User: Which surface does this antibody Fv cover on its target, a glutaredoxin family protein from Actinomycetota?

Target sequence: MSLVLFSRPGCHLCDDARVILDRLGEPYEEVDITVDDALHAAYLERIPVVALDGKELFELFVDEPALRGRLDRVNRR

Starting Fv: VH: QVQLQESGAGLVKPSETLSLTCGVAGGSITGYPWSWIRQPPGKGLEWIGEIRGGAITNYNPSLKSRVTISVDTSKSQFSLKLSSVTAADTAVYYCARTLIVGSIDSGFGYWGQGTLVTVSS VL: DIQMTQSPSILSASVGDRVTITCRASQSINIDLAWYQQKPGKAPTLVIYDADILHSGVPSRFSGTESGTEFTLTISSLQPDDFATYYCQQDQSHPYTFGQGTKLEIK

The predicted pose of the binder on its target:
Amino acid sequence: MSLVLFSRPGCHLCDDARVILDRLGEPYEEVDITVDDALHAAYLERIPVVALDGKELFELFVDEPALRGRLDRVNRR
Amino acid sequence: QVQLQESGAGLVKPSETLSLTCGVAGGSITGYPWSWIRQPPGKGLEWIGEIRGGAITNYNPSLKSRVTISVDTSKSQFSLKLSSVTAADTAVYYCARTLIVGSIDSGFGYWGQGTLVTVSS
Amino acid sequence: DIQMTQSPSILSASVGDRVTITCRASQSINIDLAWYQQKPGKAPTLVIYDADILHSGVPSRFSGTESGTEFTLTISSLQPDDFATYYCQQDQSHPYTFGQGTKLEIK
């Protein structure tokens, strides 16, 4: 199970997403899109993006109940 | 009750641009991902691309240089342009809306009836 | 690109049979698998999403299961309306890809 937050420094919405992810208690990787031109081009207009096992579940706003429900279902496997 | 309907020319000459429009009835065009999917006669399905949030596009890399998908919210329509067509682009073209369950994309829940586009001299 | 490989390509069966169609992903797609039914001259219709959840209005004789990268669609007692072509599709990552299809024919 691989939970990833695509973000950048100085992003208010990314801070909000981080609060939600921290509250969930699941480990996640944060990827700064500014370190790679391809990442920057792909994500700049969309961040924060939350992905689980490569599937981009949310962009801009994280639906915490939906993410929790999806994590519970994935962990059950 | 979302209903989708493809329209456009059924015959396109090689090297020209294929252009289709999907009309959306019974629902809002904003807030949902909209896709084009094609099926050559007697063959399987190929995802062409999508538009979401009215502006964000994702295209199949196999077609990316030739594809433009756009939306016209005032007409409740989204469109496909595929440039420089060849006989290999002959297919039934479907428009589709993603099913959203719990804010998560969950396959294509709504499809148009499809329209055949033939690329021939 | 994630390749989806269906088997069998053609399945002959009789009304009342239990039939199983298999789809294998070339890499992990978690539960991000949908099944579609398509009748000649018609658009596909969604049968199952998220590997095992029946779409609204789909009869309970349809079910889906998964194990690793292998996914199955099962029809527990085949009805005349079920003779069609079935496609799996991954929605894990772009580009979304479909299996080659399984044609379910009357024996």

Advisor: It covers the strand residues from K55 to E59, nearby loop residues including R46, D53 and D63, and a helix carrying R70, R73 and V74, with R77 just beyond. The surface is rich in charges, with a hydrophobic patch at L57 and F58. Target residues have no prefix, while H: and L: mark the antibody's heavy and light chains, each numbered sequentially. All structures and binding effects here are computed, and would need experiments to confirm them.

Each mutant is compared with the parent sequence, meaning the best design so far.

User: If H:G102F and L:N30Y were the only differences from the parent sequence, would binding remain the same?

Advisor: No, it is predicted to decrease. In the parent, H:G102 in CDR-H3 only grazes D63 and A66. L:N30 in CDR-L1 hydrogen-bonds to D53 and R77 and rests against V74. The mutant cannot be placed reliably on the target, so its contacts are unknown. Either aromatic ring could crowd the interface, and tyrosine may disrupt the asparagine's hydrogen bonds, but the effects of the two edits cannot be separated.

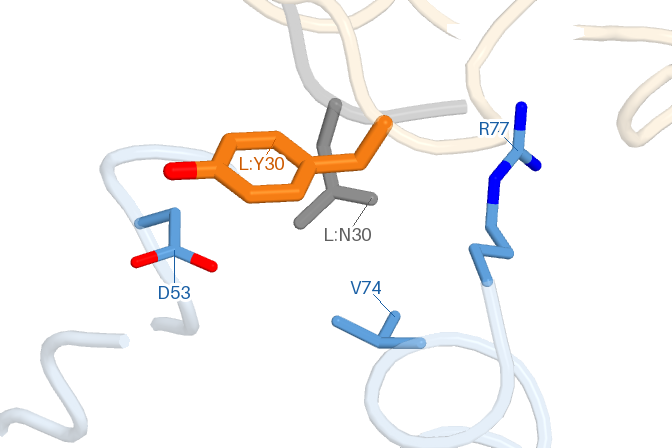
The L:N30Y edit beside D53, V74 and R77, with the old side chain in gray, the new one in orange and target residues in blue. These views use one predicted model apiece and draw its polar contacts as dashes; only those that persist from model to model count as bonds in the text.

User: Does L:D32W make the association with the target less stable?

Advisor: Yes, the modelled association is less stable. L:D32 in CDR-L1 lies against K55 and forms salt bridges with both K55 and R70. No dependable binding arrangement emerges with tryptophan. A large neutral ring cannot replace an acid between two positive side chains, which probably explains the loss.

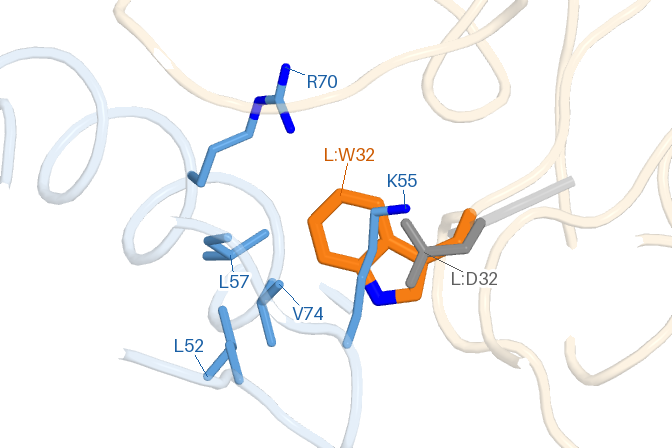
The L:D32W edit with target residues L52, K55, L57, R70 and V74.

User: Which better describes H:G102P, a stronger binder than the parent sequence or a weaker one?

Advisor: A weaker one, by prediction. The glycine has little contact with D63 and A66 to lose, and the mutant's position is uncertain, so contacts do not explain this. Proline restricts the backbone, and may rule out a CDR-H3 shape that glycine allows.

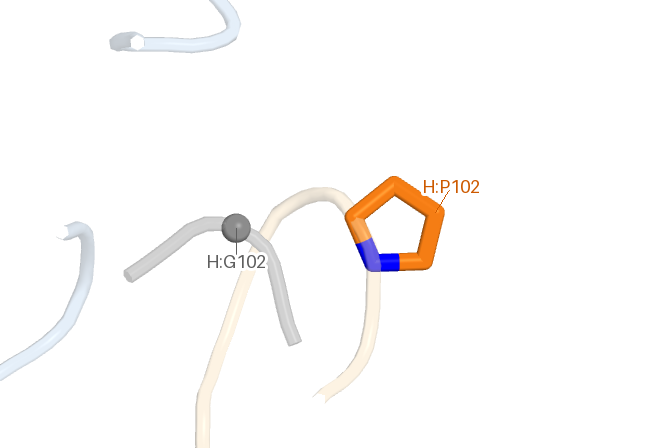
The H:G102P edit, with the parent overlaid on the mutant's pose and no target residue near enough to draw.

User: Is L:D91L something I'd regret ordering, binding-wise?

Advisor: Probably, since predicted binding gets worse. L:D91 in CDR-L3 holds K55 through a salt bridge and a backbone hydrogen bond. With leucine, the model gives no trustworthy placement. The edit removes a charge and also puts a branched, greasy side chain in a polar spot, and this mutant alone cannot show which matters.

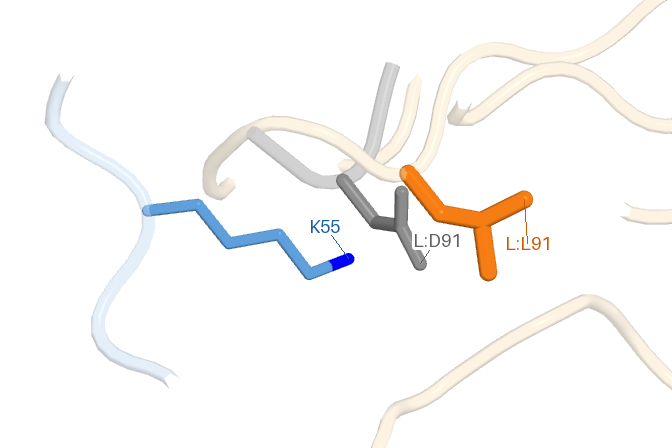
The L:D91L edit next to target residue K55.

User: If the H:S103N mutant were made, would it lose grip on the target?

Advisor: Yes, its grip is expected to loosen. H:S103 in CDR-H3 sits against D63 and hydrogen-bonds to it. Asparagine can donate hydrogen bonds too, but the mutant's contacts cannot be assigned with confidence. Its longer side chain may not fit where the small hydroxyl does.

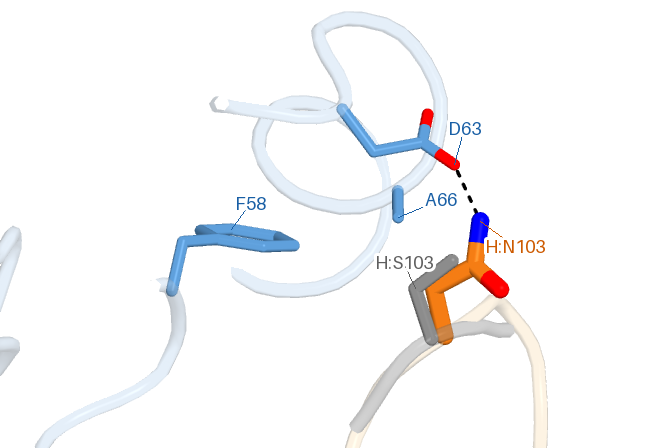
The H:S103N edit with target residues F58, D63 and A66.

User: Can you tell me whether H:S103W together with L:D32K improves or worsens binding?

Advisor: The pair worsens predicted binding by a large margin. One edit replaces the hydroxyl that bonds to D63 with a bulky ring. The other puts a positive charge where an acid pairs with K55 and R70. Crowding and repulsion are both plausible, though there is no reliable structure to check and neither edit is isolated.

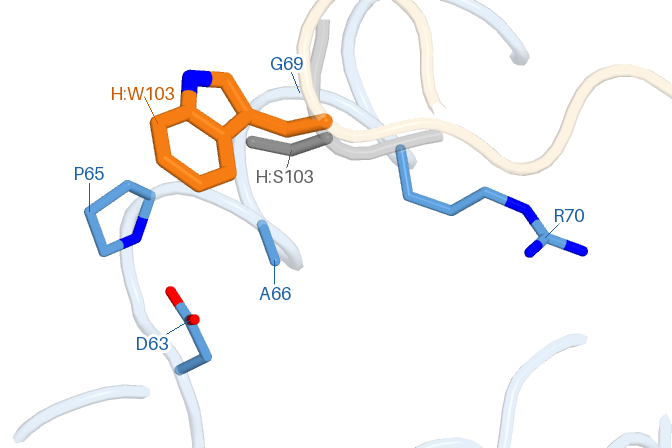
The H:S103W edit near D63, P65, A66, G69 and R70, with the parent overlaid on the mutant's pose.

User: If H:S103E were the only change to the parent sequence, would binding stay the same?

Advisor: No, computed binding drops. The serine's partner, D63, is an acid, so glutamate would trade a hydrogen-bond donor for a repelling charge. The mutant's binding geometry is unresolved, but asparagine also fares poorly without that charge, which suggests that size matters here as well.

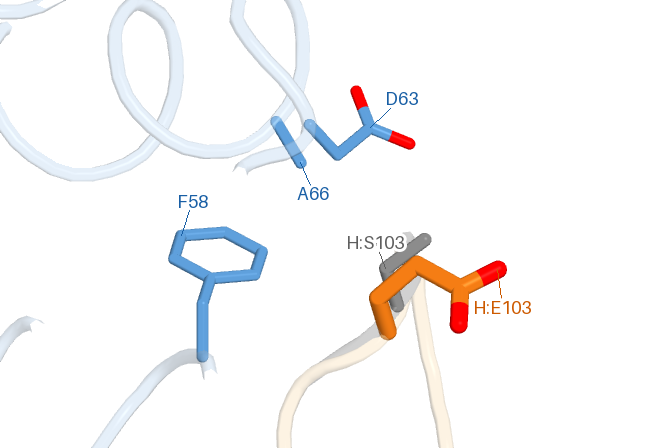
The H:S103E edit with target residues F58, D63 and A66.

User: Does H:I104D make the complex less stable?

Advisor: Yes, it is predicted to be less stable. H:I104 in CDR-H3 nestles against L57, F58 and R70, covering the hydrophobic patch. The aspartate mutant has no convincing docked arrangement. A short, charged side chain likely gives up that nonpolar packing and is costly to bury, even with R70 nearby.

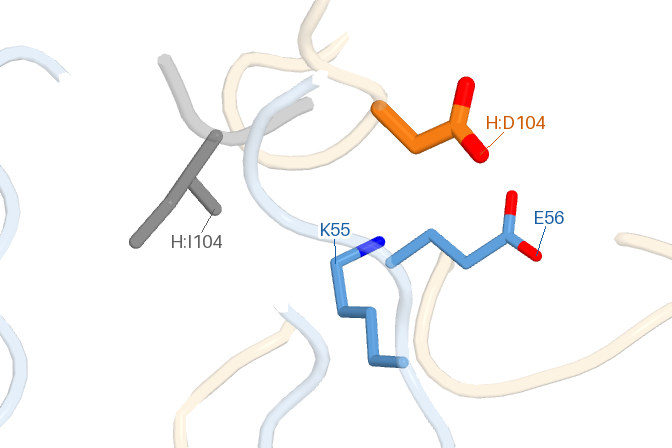
The H:I104D edit near K55 and E56, with the parent overlaid on the mutant's pose.

User: Is H:G102V a stronger binder than the parent sequence, or a weaker one?

Advisor: A weaker one in the predictions. Where this mutant sits is unclear, and the glycine's faint contacts again offer no explanation. Since valine and proline each do harm alone, the loop probably needs glycine's backbone freedom or its lack of bulk. The double mutant containing H:G102F is consistent with that reading.

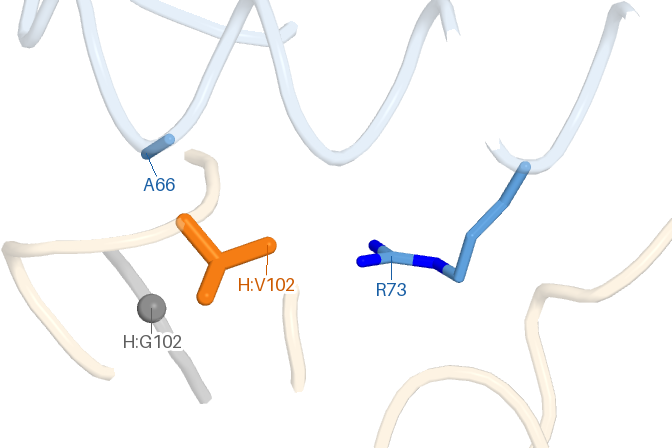
The H:G102V edit with target residues A66 and R73.

User: Would I regret ordering H:I56L?

Advisor: Not really, as predicted binding is about unchanged. H:I56 in CDR-H2 leans on R46, whereas leucine lightly brushes both R46 and E59. The two side chains are alike in size and neither can pair with a charge, so little seems to be gained or lost. The starting Fv remains the parent sequence.

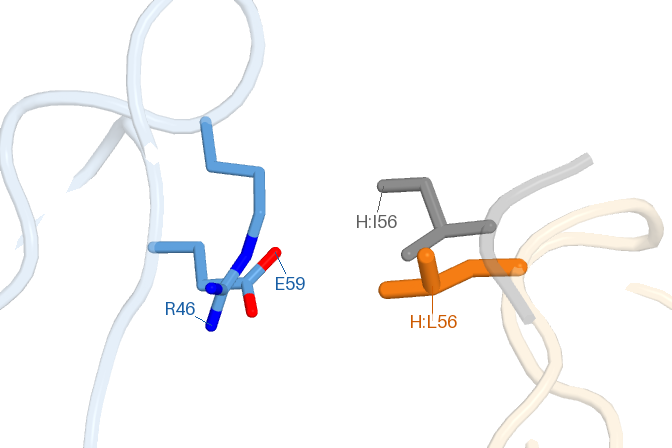
The H:I56L edit with target residues R46 and E59.

User: If H:I56R were made, would the antibody lose grip?

Advisor: No, its modelled grip tightens greatly. Arginine keeps the packing against R46 and adds a salt bridge to E59, which neither isoleucine nor leucine can make. That bridge appears to outweigh the cost of bringing a positive charge close to R46.

The light chain's contacts shift too, and may contribute. L:D50 switches its salt bridge from R73 to R70, and L:G68 gains a backbone hydrogen bond to R77. L:N30 loses its contact with V74 and a hydrogen bond to R77. This mutant becomes the parent sequence.

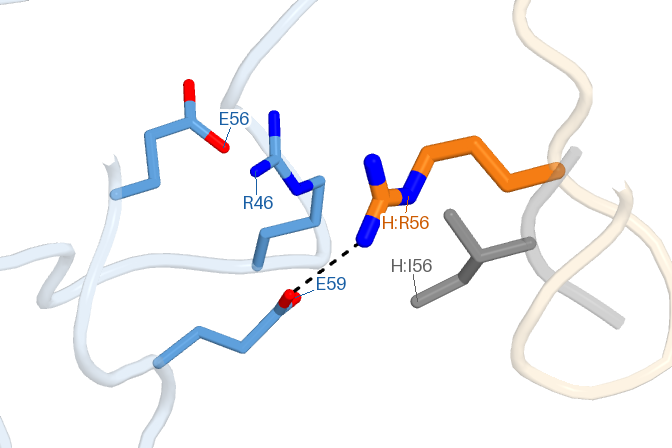
The H:I56R edit with target residues R46, E56 and E59.

User: Do L:I53R and L:D91Y together improve or worsen binding?

Advisor: They improve it, according to the prediction. In the current parent, L:I53 in CDR-L2 only skims R73, while arginine lies against it despite their like charges. Tyrosine at L:91 keeps the backbone hydrogen bond to K55 but gives up the salt bridge, and L:D50 loses its bridge to R70.

These contacts do not readily explain the gain, and neither edit can take the credit alone. An acid at L:91 is evidently dispensable in this setting, so the trouble with L:D91L may lie in leucine's own shape or chemistry. Both edits join H:I56R in the parent sequence.

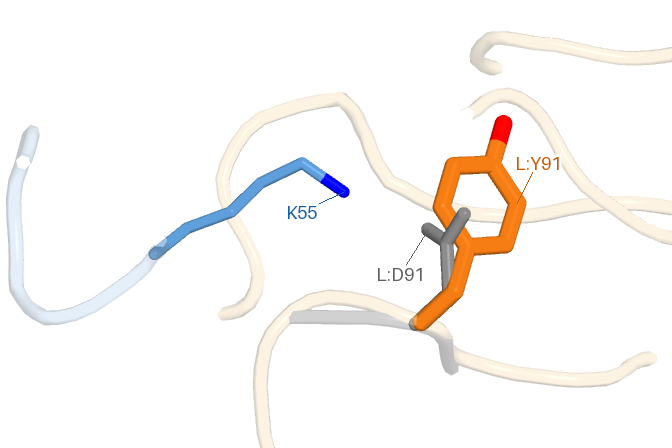
The L:D91Y edit next to target residue K55.

User: If L:D52G were the only difference from that parent, would binding remain the same?

Advisor: No, it is expected to decrease. L:D52 in CDR-L2 forms a salt bridge with R73, whereas glycine makes no lasting contact with the target. The neighboring L:R53 also stops packing against R73. The acid may both hold R73 and help the two arginines tolerate each other. The parent sequence keeps L:D52.

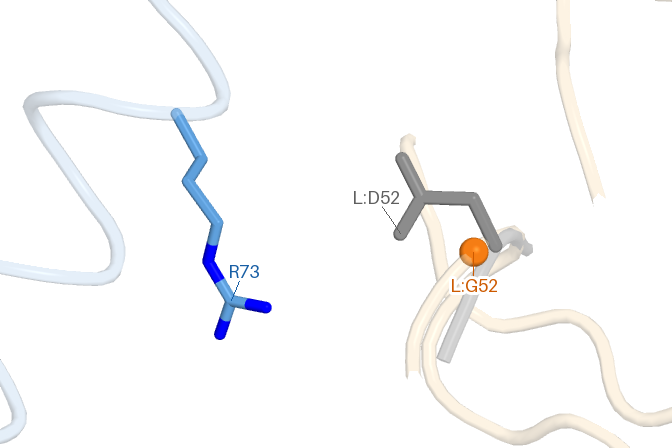
The L:D52G edit next to target residue R73.

User: Does H:G53R make the association less stable?

Advisor: No, the computed association becomes more stable. H:G53 in CDR-H2 has no consistent contact with the target, but arginine reaches E59, lying against it and forming a salt bridge. The gain probably comes from giving E59 another positive partner alongside H:R56. This edit is carried into the parent sequence.

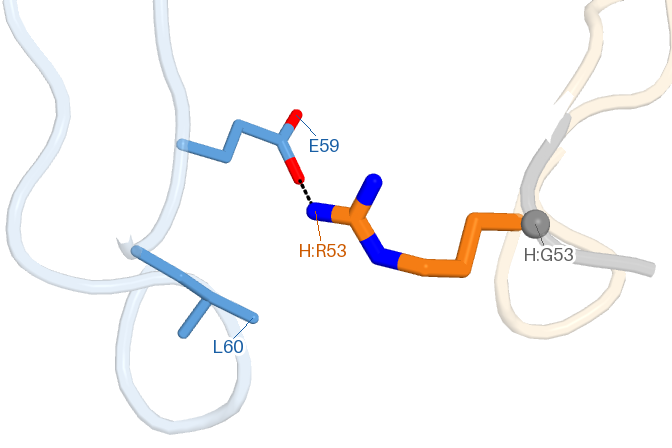
The H:G53R edit with target residues E59 and L60.

User: Which describes H:D105E, a stronger binder than the parent sequence or a weaker one?

Advisor: Neither, as it is predicted to bind about equally. H:D105 in CDR-H3 makes a backbone hydrogen bond to K55, and glutamate preserves it, which may be why the extra length matters little. Next door, H:I104 trades contact with L57 for contact with A66. The edit is not kept.

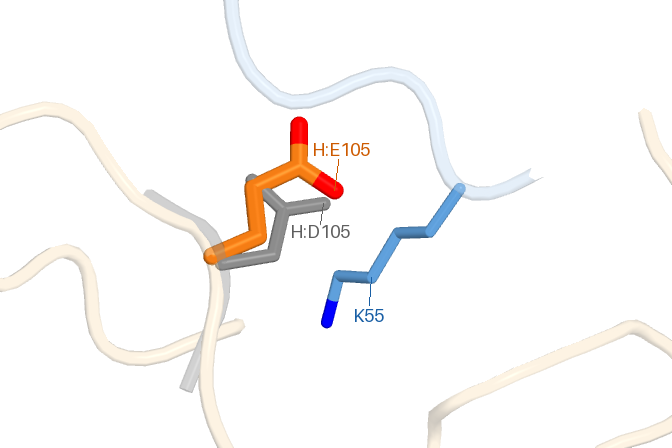
The H:D105E edit next to target residue K55.

User: Which design ranks highest overall?

Advisor: The one combining H:G53R, H:I56R, L:I53R and L:D91Y. It is predicted to bind far better than the starting Fv, and its interface is modelled with confidence.

Its sequence is: VH: QVQLQESGAGLVKPSETLSLTCGVAGGSITGYPWSWIRQPPGKGLEWIGEIRRGARTNYNPSLKSRVTISVDTSKSQFSLKLSSVTAADTAVYYCARTLIVGSIDSGFGYWGQGTLVTVSS VL: DIQMTQSPSILSASVGDRVTITCRASQSINIDLAWYQQKPGKAPTLVIYDADRLHSGVPSRFSGTESGTEFTLTISSLQPDDFATYYCQQYQSHPYTFGQGTKLEIK

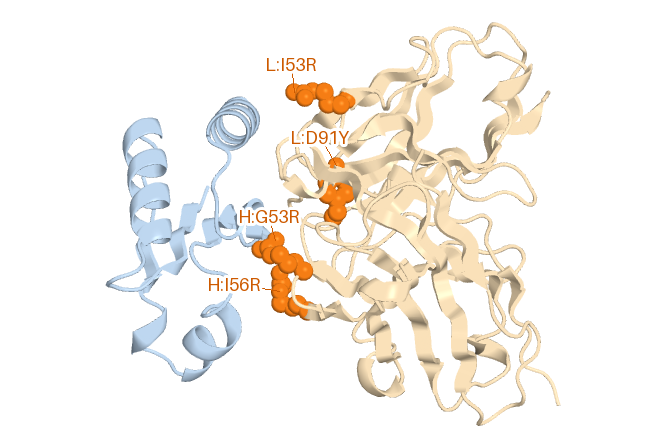
The whole final complex, with the target in pale blue, the binder in pale orange and side chains that differ from the start as orange spheres.

User: What does this target want from a binder?

Advisor: The predictions favor matching charges on both sides of a hydrophobic contact. In CDR-H2, that means long positive side chains at H:53 and H:56 that reach E59. On the light chain, it means acids at L:32, facing K55 and R70, and at L:52, facing R73. L:R53 and L:Y91 are supported only as a pair. L:E66 also forms a salt bridge with R77, though no mutant tests it.

In CDR-H3, the predictions favor glycine at H:102, a small hydrogen-bond donor at H:103 for D63, and a hydrophobic side chain at H:104 over L57 and F58. Either acid serves at H:105.

They argue against bulk or rigidity at H:102, larger side chains at H:103, an acid at H:104, leucine at L:91, and removing the negative charge at L:32 or L:52.